The target is a hemerythrin domain-containing protein from unclassified Minwuia.

Target sequence: MTAQMTAEADSESSFRAEHDLIRAVCDRLEAIADALPVVPRRESFSELITLLQFGIPAHCRHEEAALKEALGRSKEGQAWLRQAAGLIIEEHHDNETIMLELAEALEEYGTRQDPARADALGYLIRHFFSQMRRHMAWEDQVIAELRLIRR

Starting nanobody binder, numbered sequentially along the chain: QVQLVESGGGSVQAGGSLRLSCAASGNKYPLVAMGWFRQGPGKEREGVASILSLAGTTYYTDSVKGRFTISQDNAKNTIYLQMNSLKPEDTAMYFCAGTFELTGRYLQESGYAYWGRGTQVTVSS

Predicted complex (target, then binder):
């Protein structure tokens, strides 16, 4: 079916499912950091690397396009919302840099399993998932405000 | 080159069951979304079911809800479609599709970059 599935897949429902996936990425990364220097199988890292390099960046581009569209419809009295959306886009840029660094570090550690690198990897992992969880929490609020205006 | 290979198609009487499999190969990175599409005689290809990796979120078109189940292997290179209570209307060529991107269009062709050749499912009365 039909109109309800299509409507959910087109916007808010689709972003919610993707945010749940990104939260699962954060949960998986936290488990890895907690287990260091013990390493999980490389196949687990491969899925995370794909999501960090390709999946999440595509989500961010899709989300930015939706934010820009919603702002084009908003009334000029919504200055705080325009500024908040700008900060979201800036955080996406910063997060993408961190995601690329993390993907590289995960690939290297999964290959070499060098215990001397465990602390640096753990720090990078914890920095990333803390940033991403905080980012999504306030981003959800901004998106909800834009959806209410739109409706 | 990503290759998607479907198997498990065949002929079955109405009310029967079939299980389709799709194995992905040739990819350096695991696909993040995979799904099943079908094309019946003289019809447009339509989405049937899809699954997001890691989170395991699934989507189904209404005509198959409660009858079809999509699932994935722990290795993440293979998805399955368990088709129960088959009807003649389910007769179609079934295609596997995949993508590396989170597109938001998980039951639409535009959401997928890679496609298999298909496997025929025929449901007779």
């Amino acid at each position: 079916m039909t109109a309800q599935m299509t409507a959910e897949a087109d916007s808010e429902s689709s972003f919610r499912a993707e945010h749940d996936l990104i939260r699962a990425v954060c949960d998986r990364l936290e488990a890895i950091a907690d287990a260091l220097p013990v390493v999980p199988r490389r196949e687990s890292f491969s899925e995370l690397i794909t999501l960090l390099q390709f999946g999440i960046p595509a989500h961010c581009r899709h989300e930015e396009a939706a934010l820009k569209e919603a702002l084009g419809r908003s009334k000029e009295g919504q200055a705080w919302l325009r500024q908040a959306a700008g900060l979201i886009i800036e955080e996406h840029h910063d997060n993408e840099t961190i995601m690329l660094e993390l993907a590289e570090a995960l690939e290297e550690y999964g290959t070499r399993q060098d215990p001397a690198r465990a602390d640096a990897l753990g720090y990078l992992i914890r920095h990333f998932f803390s940033q991403m969880r905080r980012h999504m929490a306030w981003e959800d609020q901004v998106i909800a405000e834009l959806r209410l205006i739109r409706r | 080159q990503v290759q998607l290979v479907e198997s498990g198609g065949g002929s079955v009487q109405a009310g029967g069951s079939l299980r389709l499999s799709c194995a992905a190969s040739g990819n350096k990175y695991p696909l993040v979304a995979m799904g099943w599409f079908r094309q019946g005689p003289g019809k447009e290809r339509e989405g049937v079911a899809s699954i997001l990796s890691l989170a395991g979120t699934t989507y189904y078109t209404d005509s198959v809800k409660g009858r079809f189940t999509i699932s994935q292997d722990n290795a993440k290179n293979t998805i399955y479609l368990q088709m129960n209570s088959l009807k003649p209307e389910d007769t179609a060529m079934y295609f596997c599709a995949g993508t590396f991107e989170l597109t938001g269009r998980y039951l639409q062709e535009s959401g997928y970059a890679y496609w298999g050749r298909g496997t025929q499912v025929t449901v007779s009365s």

All structures and binding effects here come from computation, not from measurement.

## Step 1: positions 57 and 59

Q: Binder T57 and Y59, in CDR2, only graze target A17. What follows from T to N at position 57 and Y to W at position 59?

A: Predicted affinity is higher, and this becomes the reference, the best design so far. Both new residues rest on target A17, while W59 also covers target S14 and hydrogen-bonds to S13. The larger indole may reach the helix better, though the pair shares the credit.

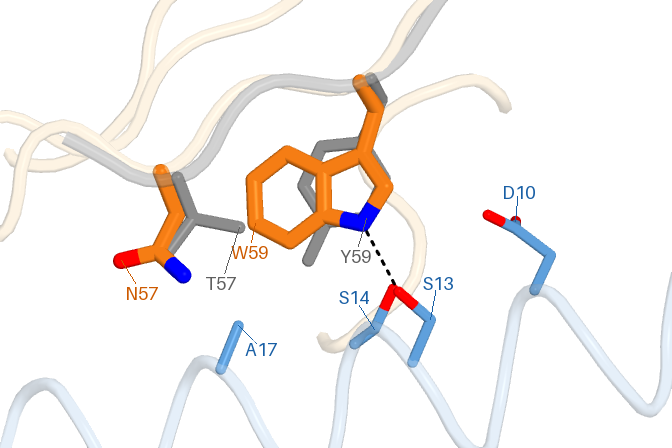
Y to W at 59 and T to N at 57 near target S13, S14 and A17, with old side chains gray, new ones orange and target residues blue. Throughout, dashed lines are the polar contacts of just the one model drawn; only those that persist from model to model count as bonds in the text.

## Step 2: positions 52 and 106

Q: Binder L52 contacts target A17; binder Y106, in CDR3, lies against target S14 and E18, hydrogen-bonding to E18. What about L to Y at position 52 with Y to G at position 106?

A: Computed binding goes down sharply, and no reliable pose emerges. Glycine's missing side chain or crowding at 52 could be responsible.

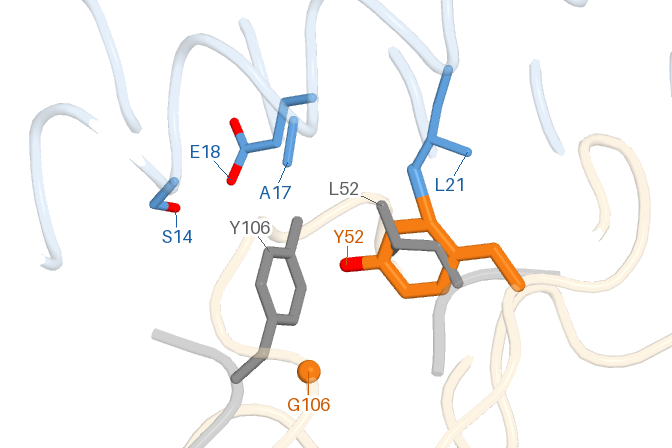
Y to G at 106 and L to Y at 52, with target S14, A17, E18 and L21.

## Step 3: positions 54 and 101

Q: Binder L54 sits on target L21, V25 and L51, and binder E101 on target A58. How do L to D at position 54 and E to Y at position 101 fare?

A: The variant is predicted to bind more weakly. Binder Y101 adds contact with target F54. Binder D54 forms a salt bridge with target R28, but loses the hydrophobic contacts and approaches negatively charged target E47, probably a poor trade.

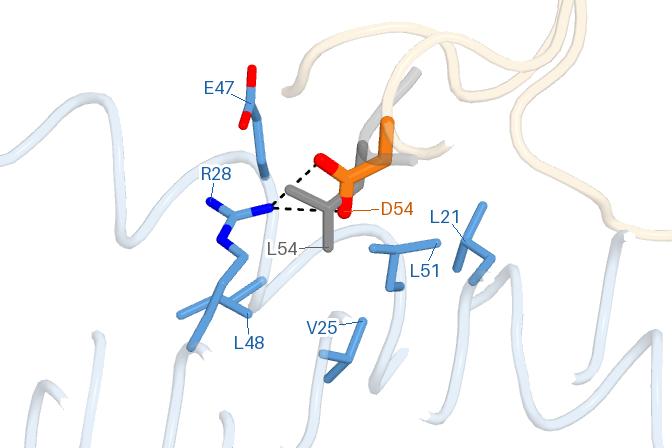
L to D at 54, with target L21, V25, R28, E47 and L51.

## Step 4: position 54

Q: Binder L54 occupies that same patch of target L21, V25 and L51. What does L to F at position 54 do?

A: Predicted affinity is much higher, making this the reference. The ring keeps those contacts and adds target A24, R28, E47 and L48. It likely fills this hollow between helices more completely than leucine.

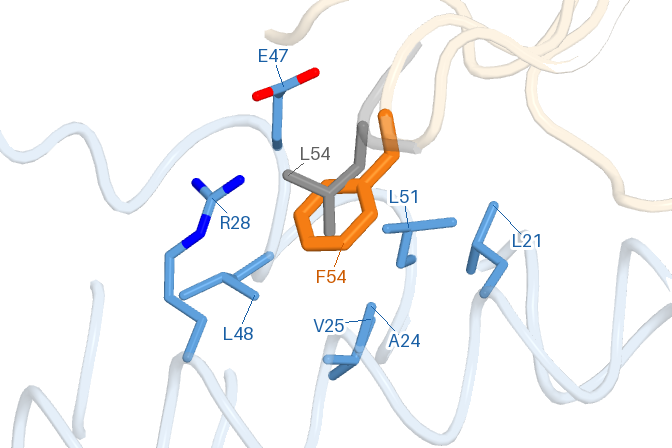
L to F at 54, with target L21, A24, V25, R28, E47, L48 and L51.

## Step 5: positions 59 and 112

Q: Binder W59 engages target S13, S14 and A17, while binder Y112 has no lasting contact. What happens with W to Y at position 59 and Y to F at position 112?

A: Computed binding goes down. Binder F112 also lacks lasting contact, and Y59 merely brushes target A17, pointing to the lost indole as a likely cause.

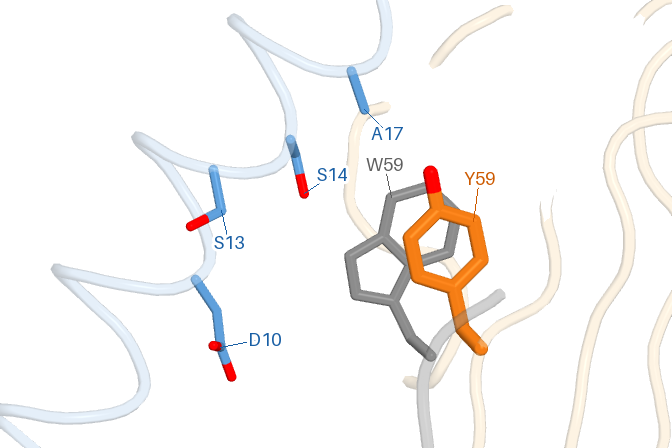
W to Y at 59, with target S13, S14 and A17.

## Step 6: positions 54 and 57

Q: Binder F54 fills the hollow around target L21 and L51, and binder N57 touches target A17. What comes of F to L at position 54 with N to T at position 57?

A: The pair is predicted to be deleterious. Binder T57 hardly reaches target A17. Binder L54 gains a backbone hydrogen bond to target E47 but loses target A24, V25 and L48, suggesting a looser fit.

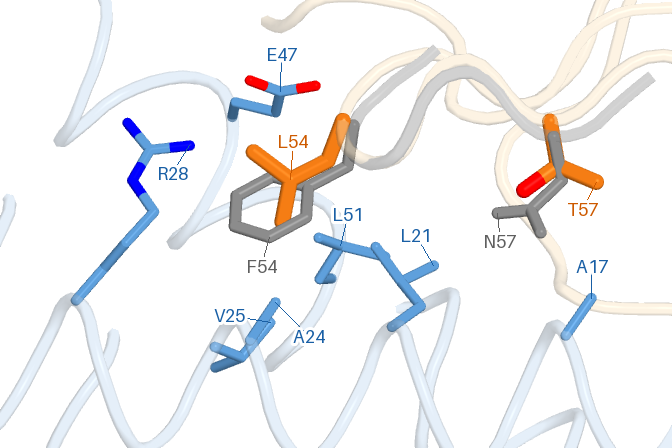
F to L at 54 and N to T at 57, with target A17, L21, V25 and L51.

## Step 7: positions 102 and 107

Q: Binder L102 nestles among target E18, L21, L51, G55, I56 and H59, with a backbone hydrogen bond to G55; binder L107 skims target D10. What about L to G at position 102 and L to K at position 107?

A: The variant is predicted to bind far more weakly, and its placement is uncertain. Glycine plausibly removes a hydrophobic anchor and loosens CDR3, though lysine may contribute.

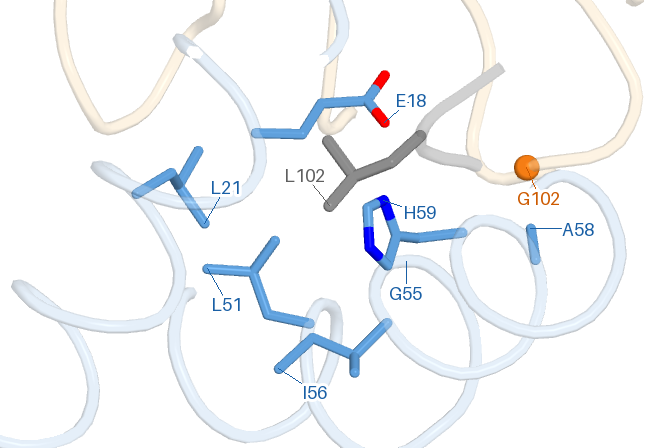
L to G at 102, overlaid on the reference pose, with target E18, L21, L51, G55 and H59.

## Step 8: positions 59 and 108

Q: Binder W59 lies along target S13, S14 and A17; binder Q108 makes no persistent contact. How do W to Y at position 59 and Q to P at position 108 compare?

A: Predicted affinity is lower. Neither new residue holds onto the target, and binder L102 loses contact with target E18. Proline might also reshape the loop.

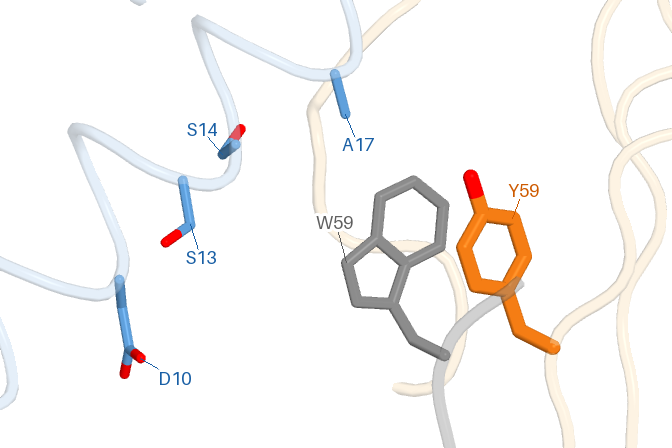
W to Y at 59, beside target D10, S13, S14 and A17.

## Step 9: position 59

Q: Binder W59 hydrogen-bonds to target S13 and covers S14 and A17. What does W to Y at position 59 do alone?

A: It is predicted to destabilize the complex. Tyrosine only grazes target A17. This isolates tryptophan's advantage, probably its broader ring and hydrogen bond.

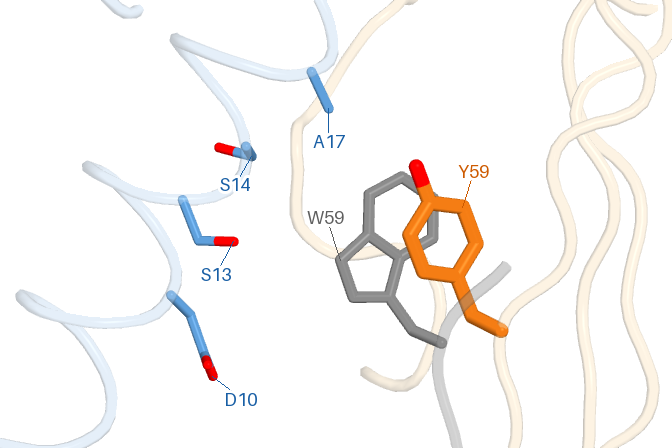
W to Y at 59, facing target S13, S14 and A17.

## Step 10: position 54

Q: Binder F54 touches hydrophobic target residues, including L21, V25 and L51, plus charged R28 and E47. What follows from F to E at position 54?

A: Computed binding goes down. Glutamate keeps target L21 and L51 and pairs with R28, but sits near the like charge of E47. As with aspartate, the salt bridge apparently cannot repay the lost packing.

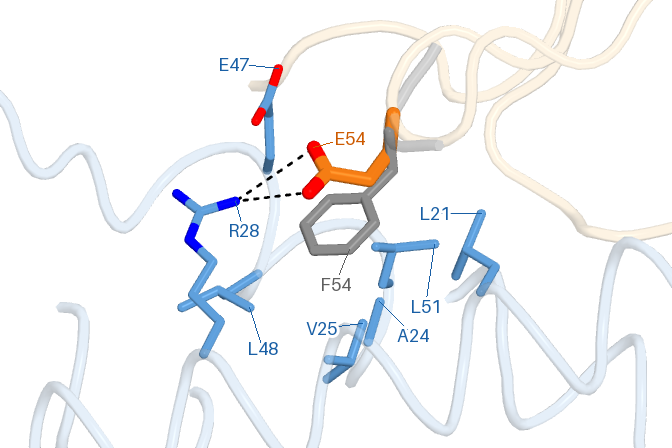
F to E at 54, with target L21, R28, E47 and L51.

## Step 11: positions 54 and 106

Q: Binder F54 spans the target's L21 and L51 hollow, and binder Y106 contacts target S14 and hydrogen-bonds to E18. What about F to L at position 54 with Y to P at position 106?

A: Predicted affinity is much lower. Binder L54 covers less of the hollow, and P106 keeps only target S14. Weakening both sites likely compounds the cost.

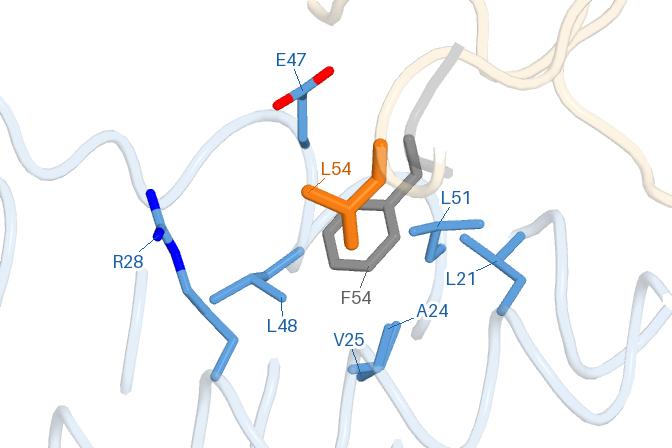
F to L at 54, with target L21, A24, V25, L48 and L51.

## Step 12: positions 30 and 101

Q: Binder P30, in CDR1, rests on target S46 and E47, its backbone hydrogen-bonding to T50; binder E101 touches target A58. How do P to L at position 30 and E to M at position 101 fare?

A: They are predicted to be strongly deleterious. Binder M101 adds target F54, but L30 retains only target E47, and binder Y29 and V32 also lose contacts. Proline's rigidity may hold CDR1 against this helix.

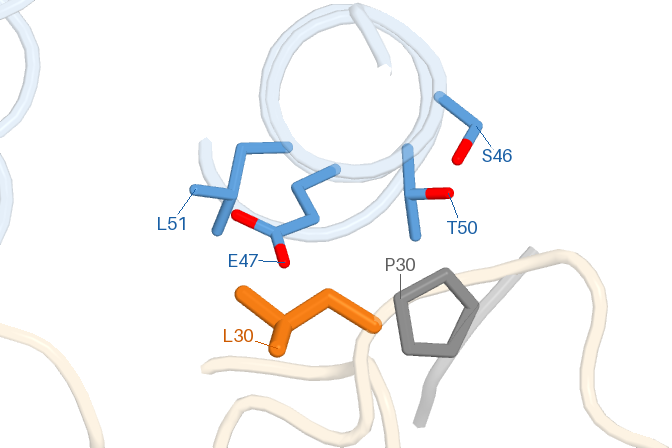
P to L at 30, with target S46, E47 and T50.

## Step 13: position 59

Q: Binder W59 meets target S13, S14 and A17. What happens with W to L at position 59?

A: The variant is predicted to bind more weakly. Leucine makes no lasting contact, so hydrophobicity without the indole's reach seems insufficient.

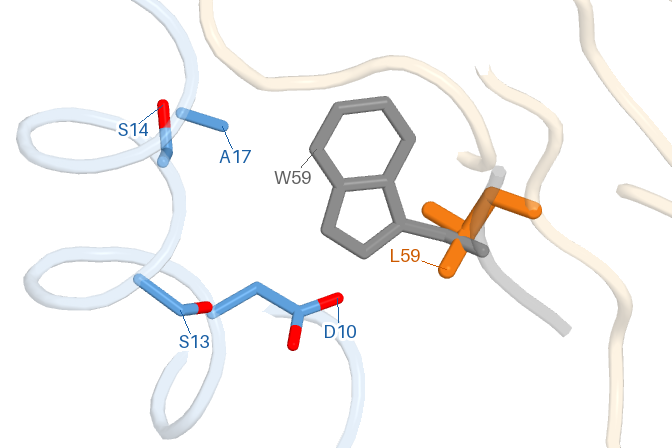
W to L at 59, with target S13, S14 and A17.

## Step 14: positions 29 and 52

Q: Binder Y29 lies on target S46 and I49 and hydrogen-bonds to E107; binder L52 touches target L21. What comes of Y to P at position 29 and L to W at position 52?

A: Computed binding drops steeply, leaving no trustworthy pose. Proline cannot replace tyrosine's ring or hydroxyl, and tryptophan may be too bulky; their effects cannot be separated.

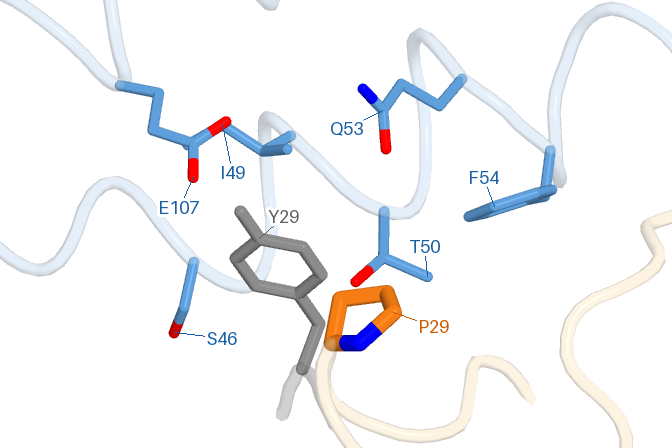
Y to P at 29, overlaid on the reference pose, with target S46, I49 and E107.

## Step 15: position 106

Q: Binder Y106 leans on target S14 and E18 and hydrogen-bonds to E18. What does Y to F at position 106 do?

A: It is predicted to destabilize the complex greatly. The ring keeps both contacts, but the hydrogen bond disappears. Since only a hydroxyl is removed, that bond is probably important.

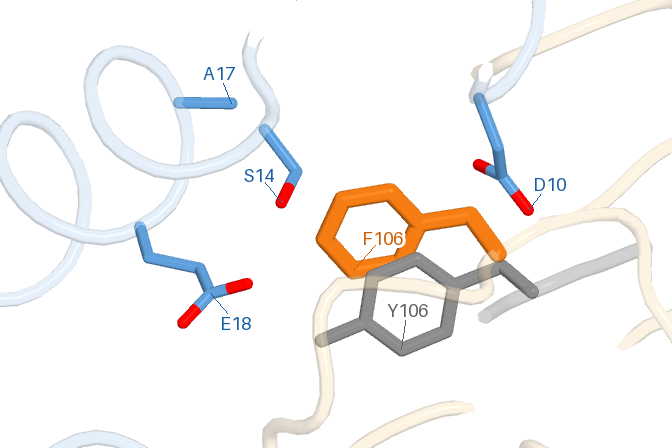
Y to F at 106, with target S14 and E18.

## Step 16: positions 55 and 57

Q: Binder A55 touches target L21, and binder N57 touches target A17. What about A to N at position 55 with N to T at position 57?

A: Predicted affinity is higher, and this becomes the reference. Binder N55 stays on target L21, T57 scarcely meets target A17, and binder S53 regains a hydrogen bond to target E47. That bond also returns in weaker variants, so the contacts do not clearly explain the gain.

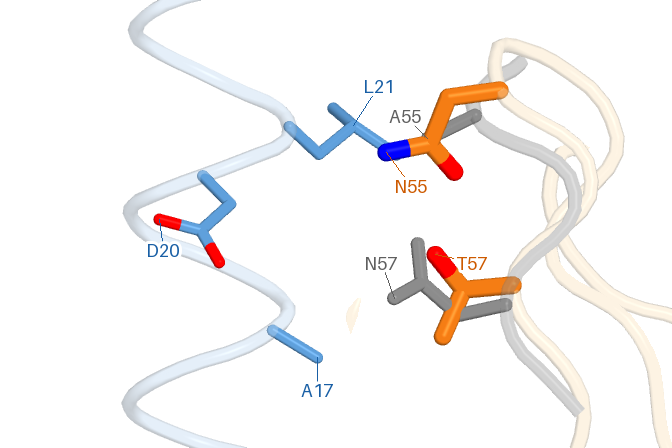
A to N at 55 and N to T at 57, with target A17, D20 and L21.

## What the predictions favor

The best design carries L to F at position 54, A to N at position 55 and Y to W at position 59. It is predicted to bind far more tightly than the start, with a confidently modelled interface.

Final sequence: QVQLVESGGGSVQAGGSLRLSCAASGNKYPLVAMGWFRQGPGKEREGVASILSFNGTTWYTDSVKGRFTISQDNAKNTIYLQMNSLKPEDTAMYFCAGTFELTGRYLQESGYAYWGRGTQVTVSS

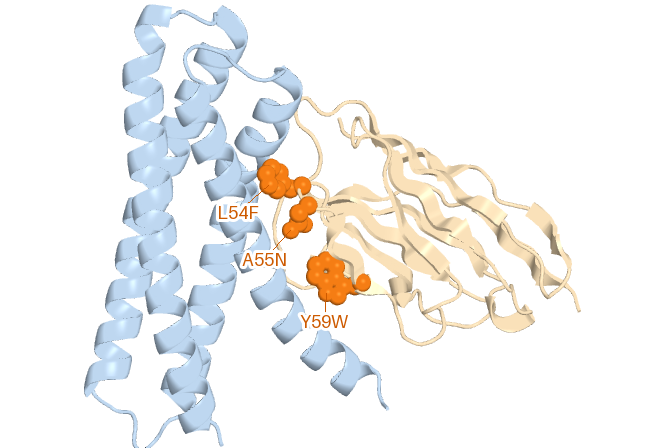
The final complex, with the target pale blue, the binder pale orange and side chains differing from the start as orange spheres.

The predictions most clearly favor phenylalanine at binder 54 for the hollow around target L21, V25 and L51, tryptophan at binder 59 over target A17, and tyrosine at binder 106 to hydrogen-bond with target E18. Paired substitutions suggest, less firmly, keeping hydrophobic binder L102 by target G55 and H59, aromatic Y29 and rigid P30 along the target's S46 helix, and N55 with T57.

They disfavor acidic or smaller side chains at binder 54, tyrosine or leucine at 59, and losing the hydroxyl at 106. Bulky aromatics at binder 52 also look risky, though they are never tested alone.